Designing an antibody Fv against Sphingobacterium YtxJ

A leucine on a helix near the target's N-terminus marks the spot where both antibody chains meet. The target is the bacillithiol system protein YtxJ from Sphingobacterium. All structures and binding outcomes here are computed, and none has been checked by experiment.

Target sequence: MNWVPLNNLDQLQQILDSQQVCAIFKHSTTCGISGMAKKNFERFANLSDKSYDVYYLDLLAFREISNQIASIWHIQHQSPQLLILQGDTCIFNASHGEIDFDDLVTYLK

Starting Fv: VH: EVQLVESGGGLVQPGGSLRLSCAASGFTLSKYTIHWVRQAPGKGLEWVASINLIKGTISYADSVKGRFTISADTSKNTAYLQMNSLRAEDTAVYYCAREWILERRNGVINLGILEYWGQGTLVTVSS VL: DIQMTQSPSSLSASVGDRVTITCRASQSIDDKLAWYQQKPGKAPKLLIYSANLLKSGVPSRFSGSRSGTDFTLTISSLQPEDFATYYCQQQDELPFTFGQGTKVEIK

Here is the predicted structure of the unmutated complex.
């Protein structure tokens, strides 16, 4: 599994222009629940034969990017949060304990 | 390559008029908000006017309201600033700038960031 | 209108110095602040947007930060090409307003 740092607005335009399904994992580095969700996600990814590219958004460093995501895709901000997006559409949204690596496998096939 | 090229500056007497042009290339003007920003000699930057070409929304700085008119011709990919009743304090280099947007299927999000600027055109208002 | 108070108005520095420039907004603007560089006879060039996000192609020695309504531009190791005038601009509402500028000169 490959974390792709999400740290500029050009990347959001790339996601909007793409027809391919993509994933964003929103994470707060100082939140224990968020840290556990990320560790669990990585653990299950390491057991998978397939490698996935997932955007990683550090919420403390890149608050404006999080604000734009909420505005663009009409999503209530949560931390941690997994978003599966296609163009202008959010096709899946899970937060906190509902974040599951199997959702990534389901949508990024 | 995104480019903005201003033209139409020059020397004009107080009370006179000039029309500035901002020719855009490398992008289609119709999706953007175009701004005019001026800089008096040796001074800072002052926002003058904007036109949001999707919504048709136009705004002016108080200092130019009623005297300046911003417009665009999308078929020529060009924005304009008509400047009437010019005063000495209007002397400046005039820049046009393109606001950074995020494009969606149903519209755009304006970011308030002036991403690309032209080279500027000098307007001198003097007797 | 939102006033942007920028300081200092000028500074002298040597190549390799760490330079900091500050900008204060008269009201909350969240992270909605951009930094521009302007060289003599040239248009402003965007460096940083949304307080701390680096525009593509801008060297990593440039950085931005925010504390409340106070914003800082930092150049970690000044290069010869960095001698210029720097402006902040609030991105929050029209009329867009700029700081008065900071001229960075060779010591």
């Amino acid at each position: 599994m490959n974390w792709v740092p999400l740290n500029n607005l050009d990347q959001l335009q790339q996601i909007l222009d793409s027809q391919q399904v993509c994933a964003i994992f929103k994470h707060s580095t100082t939140c224990g629940i968020s840290g556990m969700a990320k560790k669990n996600f990585e653990r299950f990814a390491n057991l998978s034969d397939k490698s996935y590219d997932v955007y990683y958004l550090d919420l403390l460093a890149f608050r404006e990017i999080s604000n734009q995501i909420a505005s663009i895709w009409h999503i209530q901000h949560q931390s941690p949060q997994l978003l599966i997006l296609q163009g202008d559409t959010c096709i899946f949204n899970a937060s906190h304990g509902e974040i599951d690596f199997d959702d990534l496998v389901t949508y990024l096939k | 390559e995104v480019q903005l090229v201003e033209s139409g500056g020059g020397l004009v007497q107080p009370g006179g008029s000039l029309r500035l042009s901002c020719a855009a290339s490398g992008f289609t003007l119709s999706k953007y908000t175009i701004h005019w920003v001026r800089q008096a000699p040796g001074k800072g930057l002052e926002w003058v006017a904007s036109i949001n070409l999707i919504k048709g929304t136009i705004s002016y700085a108080d200092s130019v309201k009623g005297r300046f008119t911003i417009s665009a011709d999308t078929s020529k990919n060009t924005a304009y600033l008509q400047m009437n009743s010019l005063r000495a304090e209007d002397t400046a280099v005039y820049y046009c700038a393109r606001e950074w947007i995020l494009e969606r299927r149903n519209g755009v999000i304006n970011l308030g960031i002036l991403e690309y600027w032209g080279q500027g055109t000098l307007v001198t208002v003097s007797s | 209108d939102i006033q942007m108070t920028q300081s200092p108005s000028s500074l002298s520095a040597s190549v390799g110095d760490r330079v900091t420039i500050t900008c204060r907004a008269s009201q909350s603007i969240d992270d909605k602040l951009a930094w521009y560089q302007q060289k003599p006879g040239k248009a402003p060039k965007l460096l940083i947007y949304s307080a701390n996000l680096l525009k593509s192609g801008v060297p990593s020695r440039f950085s931005g930060s925010r504390s409340g309504t106070d914003f800082t531009l930092t150049i970690s190791s000044l290069q010869p090409e960095d001698f210029a005038t720097y402006y902040c601009q609030q991105q929050d509402e029209l009329p867009f307003t700029f700081g008065q500028g900071t001229k960075v000169e060779i010591k």

Numbering is sequential along each chain. That leucine, target L9, initially lies against VH W100, VH L111 and VL Y49. CDR-H3 also reaches target Q13, I72 and D88, while CDR-L2 covers the stretch from target A61 to I65. Each variant is built on the current lead and compared with it.

What happens with VL D30L, D31N, N52R and L53G? Computed binding goes down sharply. The substitutions remove a like charge near target E64, but also replace VL N52, which hydrogen-bonds to the target A61 backbone, and strip away the leucine touching target F62 and I65. No reliable bound structure emerges to apportion blame, and the starting design stays.

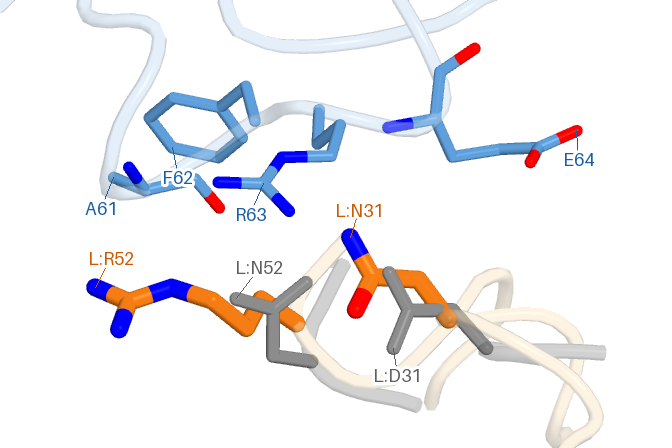
VL N52R and D31N near target A61, F62, R63 and E64, with old side chains gray, new ones orange and target residues blue. Dashes in these pictures mark polar contacts in a single prediction; the text follows the consensus of the predictions, so the two can differ.

How does VH I109T with VL Y49W fare? It underperforms badly in silico. VH I109 rests on target I72, while the framework residue VL Y49 contacts target L9 and hydrogen-bonds to its backbone. Threonine is less hydrophobic and tryptophan lacks the hydroxyl, so either could matter, but the new contacts are uncertain.

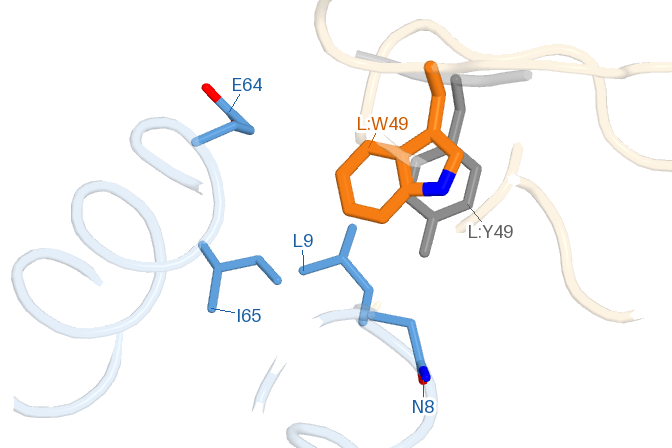
VL Y49W beside target N8, L9, E64 and I65.

What about VH I109P with VL S56R? The pair is expected to hurt. Arginine might have paired with target D10, which the serine only grazes, but the model finds no dependable placement. Proline could distort CDR-H3 where it meets target I72.

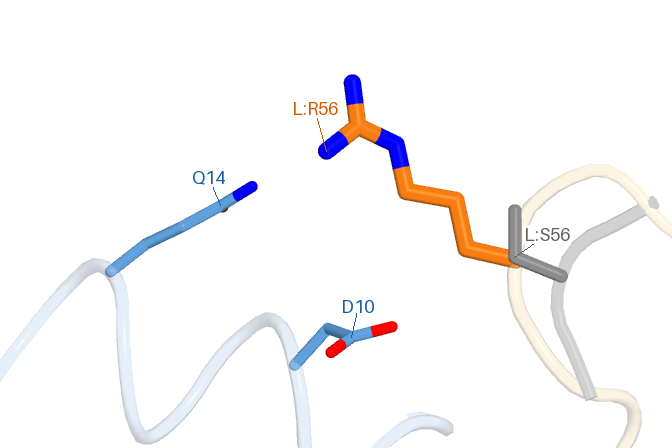
VL S56R near target D10 and Q14.

What do VH N106V and L111F do? Computed binding is essentially unchanged, so neither is kept. The phenylalanine retains target L9 and adds Q68, and VH L102 gains target L9 and L12. VH 106 still only brushes target D88. Extra contact does not guarantee a predicted gain.

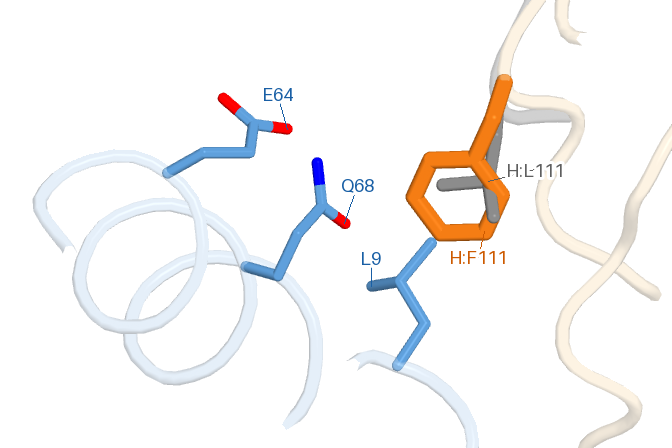
VH L111F with target L9, E64 and Q68.

And VH N106R with VL L53F? Computed binding falls steeply, leaving no trustworthy complex. VH N106 is peripheral, whereas VL L53 sits against target F62 and I65, so the ring may be too bulky there.

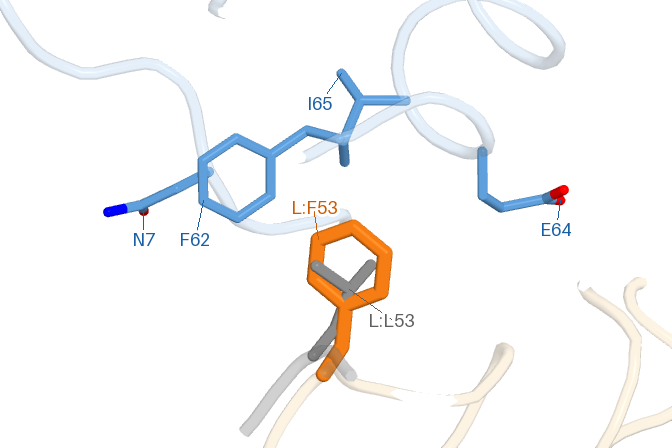
VL L53F among target N7, F62, E64 and I65.

What follows from VH L102Y and R105K plus VL D30A and Y49F? The variant strongly underperforms in silico, and its position is unresolved. Tyrosine may crowd the place where VH L102 meets target Q13 and I72. VL 49 also loses its hydroxyl, the likely partner of the target L9 backbone. Neither explanation is isolated.

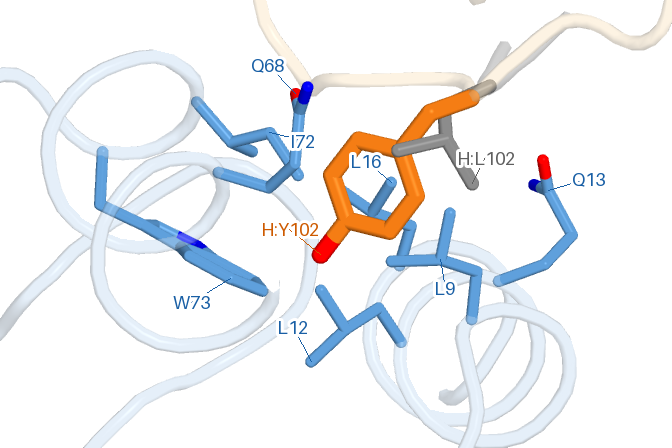
VH L102Y overlaid on the earlier pose, near target L9, L12, Q13, L16 and I72.

How about VH L102V and I109L? They are expected to hurt greatly. Both original side chains touch target I72, and the variant cannot be placed with confidence. Since both replacements remain hydrophobic, shape probably matters here.

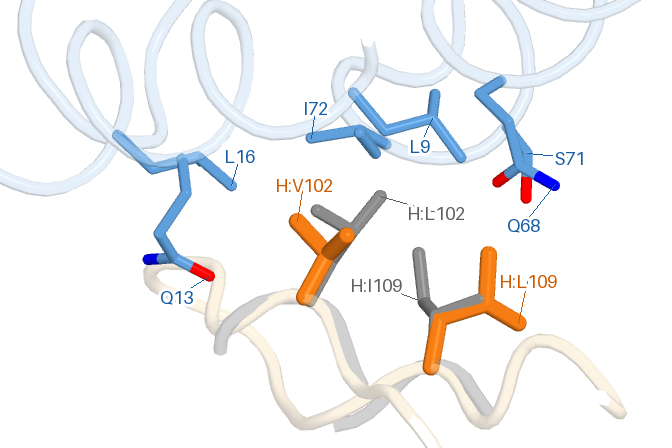
VH L102V and I109L overlaid on the earlier pose, around target Q13, Q68, S71 and I72.

What comes of VH R105K with VL L53I? Computed binding goes up, and this becomes the current lead. Lysine preserves the backbone hydrogen bond to target D88 but loses the packing there. Isoleucine keeps target F62 and I65 and adds N8, suggesting that its branching suits this patch, though the two substitutions are not separated.

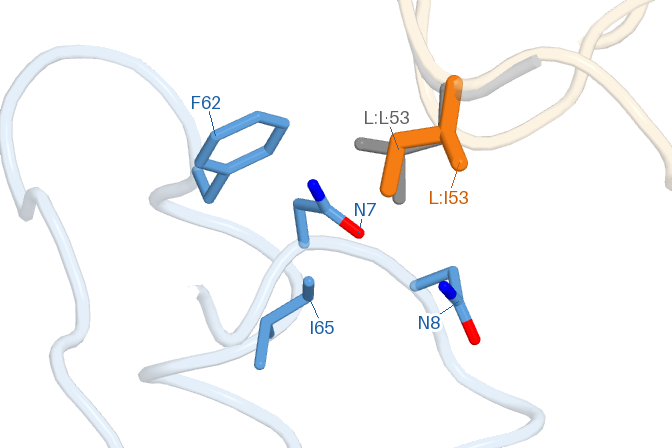
VL L53I with target N7, N8, F62 and I65.

Where do VH I101M, L102F and I109N with VL D31E take it? Computed binding goes down. VH F102 turns light contacts into broad packing on target L9, L12, Q13 and I72 and reaches L16, while VH N109 trades target I72 for hydrogen bonds to Q68 and S71. VL K55 gains a salt bridge to target D10, and VH 101 stays marginal. However, CDR-H3 loses its backbone hydrogen bonds to target Q13 and D88, VH L111 leaves target L9, and VL E31 brings negative charge near target E64. These costs may outweigh the gains.

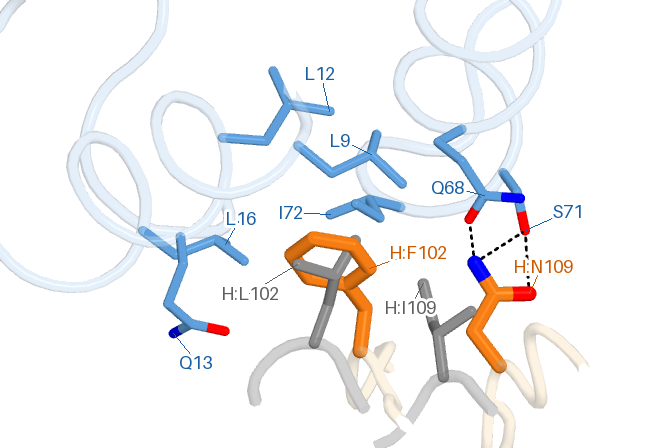
VH L102F and I109N amid target L9, L12, Q13, L16, Q68, S71 and I72.

What is the effect of VH S30G, I54Y, K105R and L111V? The variant outperforms the current lead in silico and replaces it. The restored arginine keeps the backbone hydrogen bond to target D88 and adds packing and a salt bridge with that acid, a plausible source of the gain. Valine still reaches target L9. VH 30 and 54 make no lasting target contact before or after.

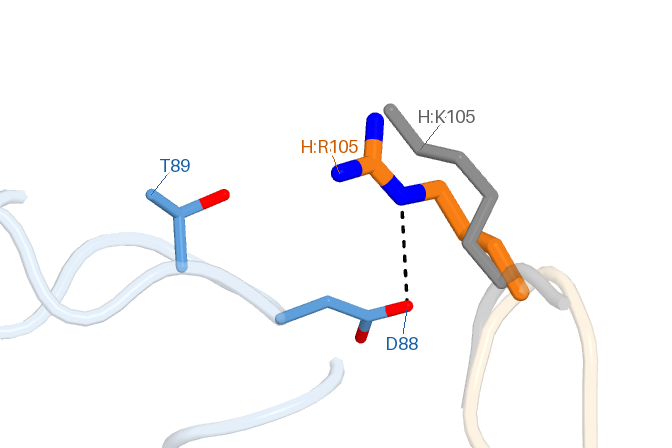
VH K105R beside target D88 and T89.

How do VH N106R and VL N52V compare? They perform about equally to the current lead in silico and are not adopted. Valine exchanges the hydrogen bond to target A61 for packing against F62, perhaps an even trade. The arginine, like the asparagine, only skims target D88.

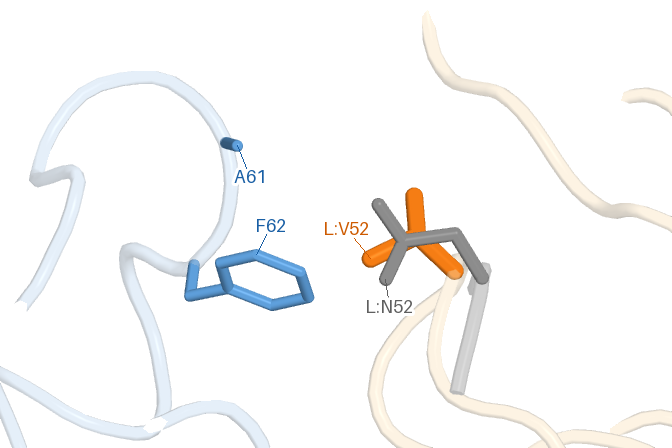
VL N52V next to target A61 and F62.

What if VH I113L joins VL S50Y? The pair is expected to help, and both are carried forward. Where serine meets only target E64, tyrosine spans L9, E64, I65 and Q68 and hydrogen-bonds to Q68. This large ring with a polar tip probably compensates for two losses, VH L102 packing against target Q68 and a VL D30 salt bridge to target R63. VH 113 remains in faint contact with target L9.

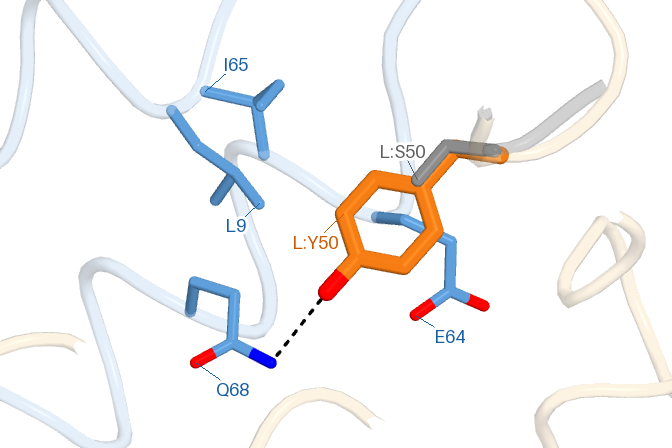
VL S50Y with target L9, E64, I65 and Q68.

What results from VH R104S and L113Y? Computed binding drops far below the current lead's. VH R104 lies against target I72 and hydrogen-bonds to its backbone, whereas the short serine contacts target D88 instead. VH Y113 has no steady contact. A new hydrogen bond from VH N106 to target D88 apparently cannot make up the difference.

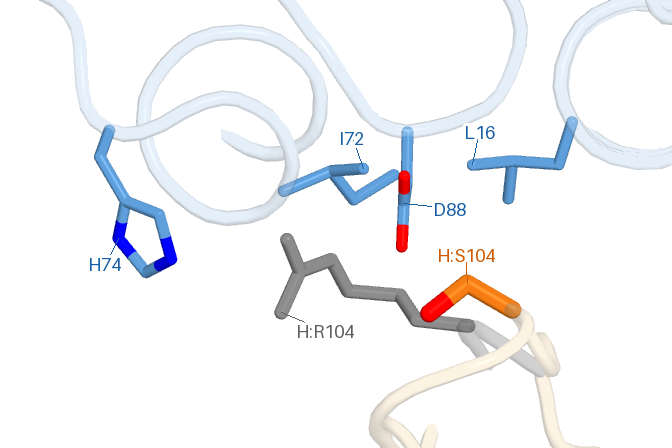
VH R104S near target L16, I72, H74 and D88.

And VH L102K with VL S56Q? This variant underperforms by a wide margin in silico, with no credible bound arrangement. VL S56 scarcely reaches target D10, so the likelier cause is a charge replacing the leucine that contacts hydrophobic target L9 and I72.

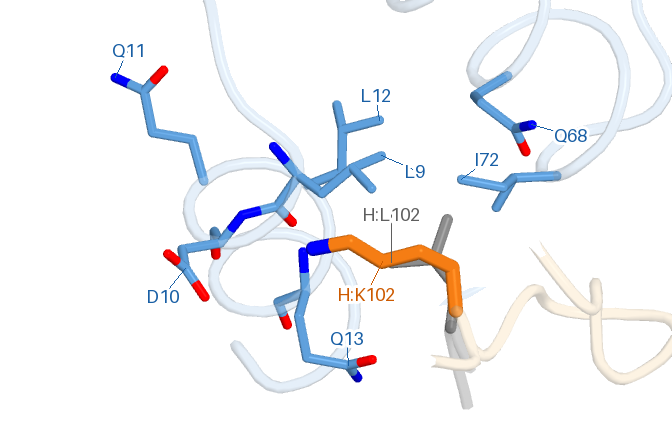
VH L102K overlaid on the earlier pose, near target L9, L12, Q13 and I72.

Which design comes out best? It carries VH S30G, I54Y, L111V and I113L with VL S50Y and L53I, and VH 105 is back to arginine. Its predicted binding is far better than the start's, and its interface is modeled with confidence.

Final Fv: VH: EVQLVESGGGLVQPGGSLRLSCAASGFTLGKYTIHWVRQAPGKGLEWVASINLYKGTISYADSVKGRFTISADTSKNTAYLQMNSLRAEDTAVYYCAREWILERRNGVINVGLLEYWGQGTLVTVSS VL: DIQMTQSPSSLSASVGDRVTITCRASQSIDDKLAWYQQKPGKAPKLLIYYANILKSGVPSRFSGSRSGTDFTLTISSLQPEDFATYYCQQQDELPFTFGQGTKVEIK

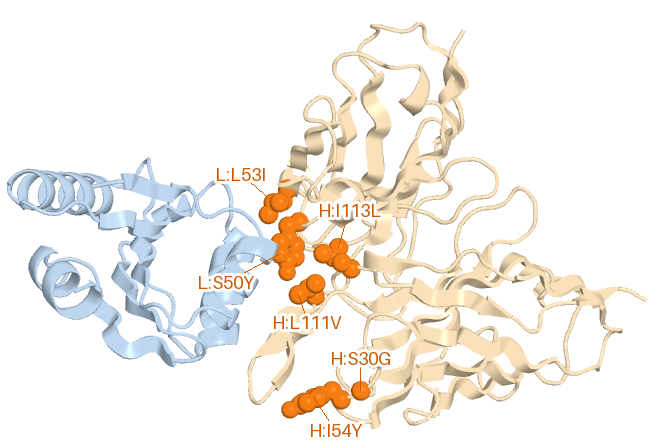
The final complex, with the target pale blue, the binder pale orange and side chains that differ from the start as orange spheres.

What does this target want from a binder? The predictions favor well-fitted hydrophobic cover for target L9 and I72, supplied by VH W100, L102, I109 and an aliphatic residue such as valine at 111. They favor tyrosines at VL 49 and 50, which both pack and hydrogen-bond, and isoleucine at VL 53 against target F62 and I65. Arginines at VH 104 and 105 hold the target I72 backbone and D88, while the VH E103 backbone engages target Q13. VH 106 and VL 52 appear more tolerant. Although substitutions come in groups, the predictions argue against charging or reshaping VH 102, replacing VH I109 or VL Y49, shortening VH R104, putting glycine or phenylalanine at VL 53, and bringing more negative charge close to target E64.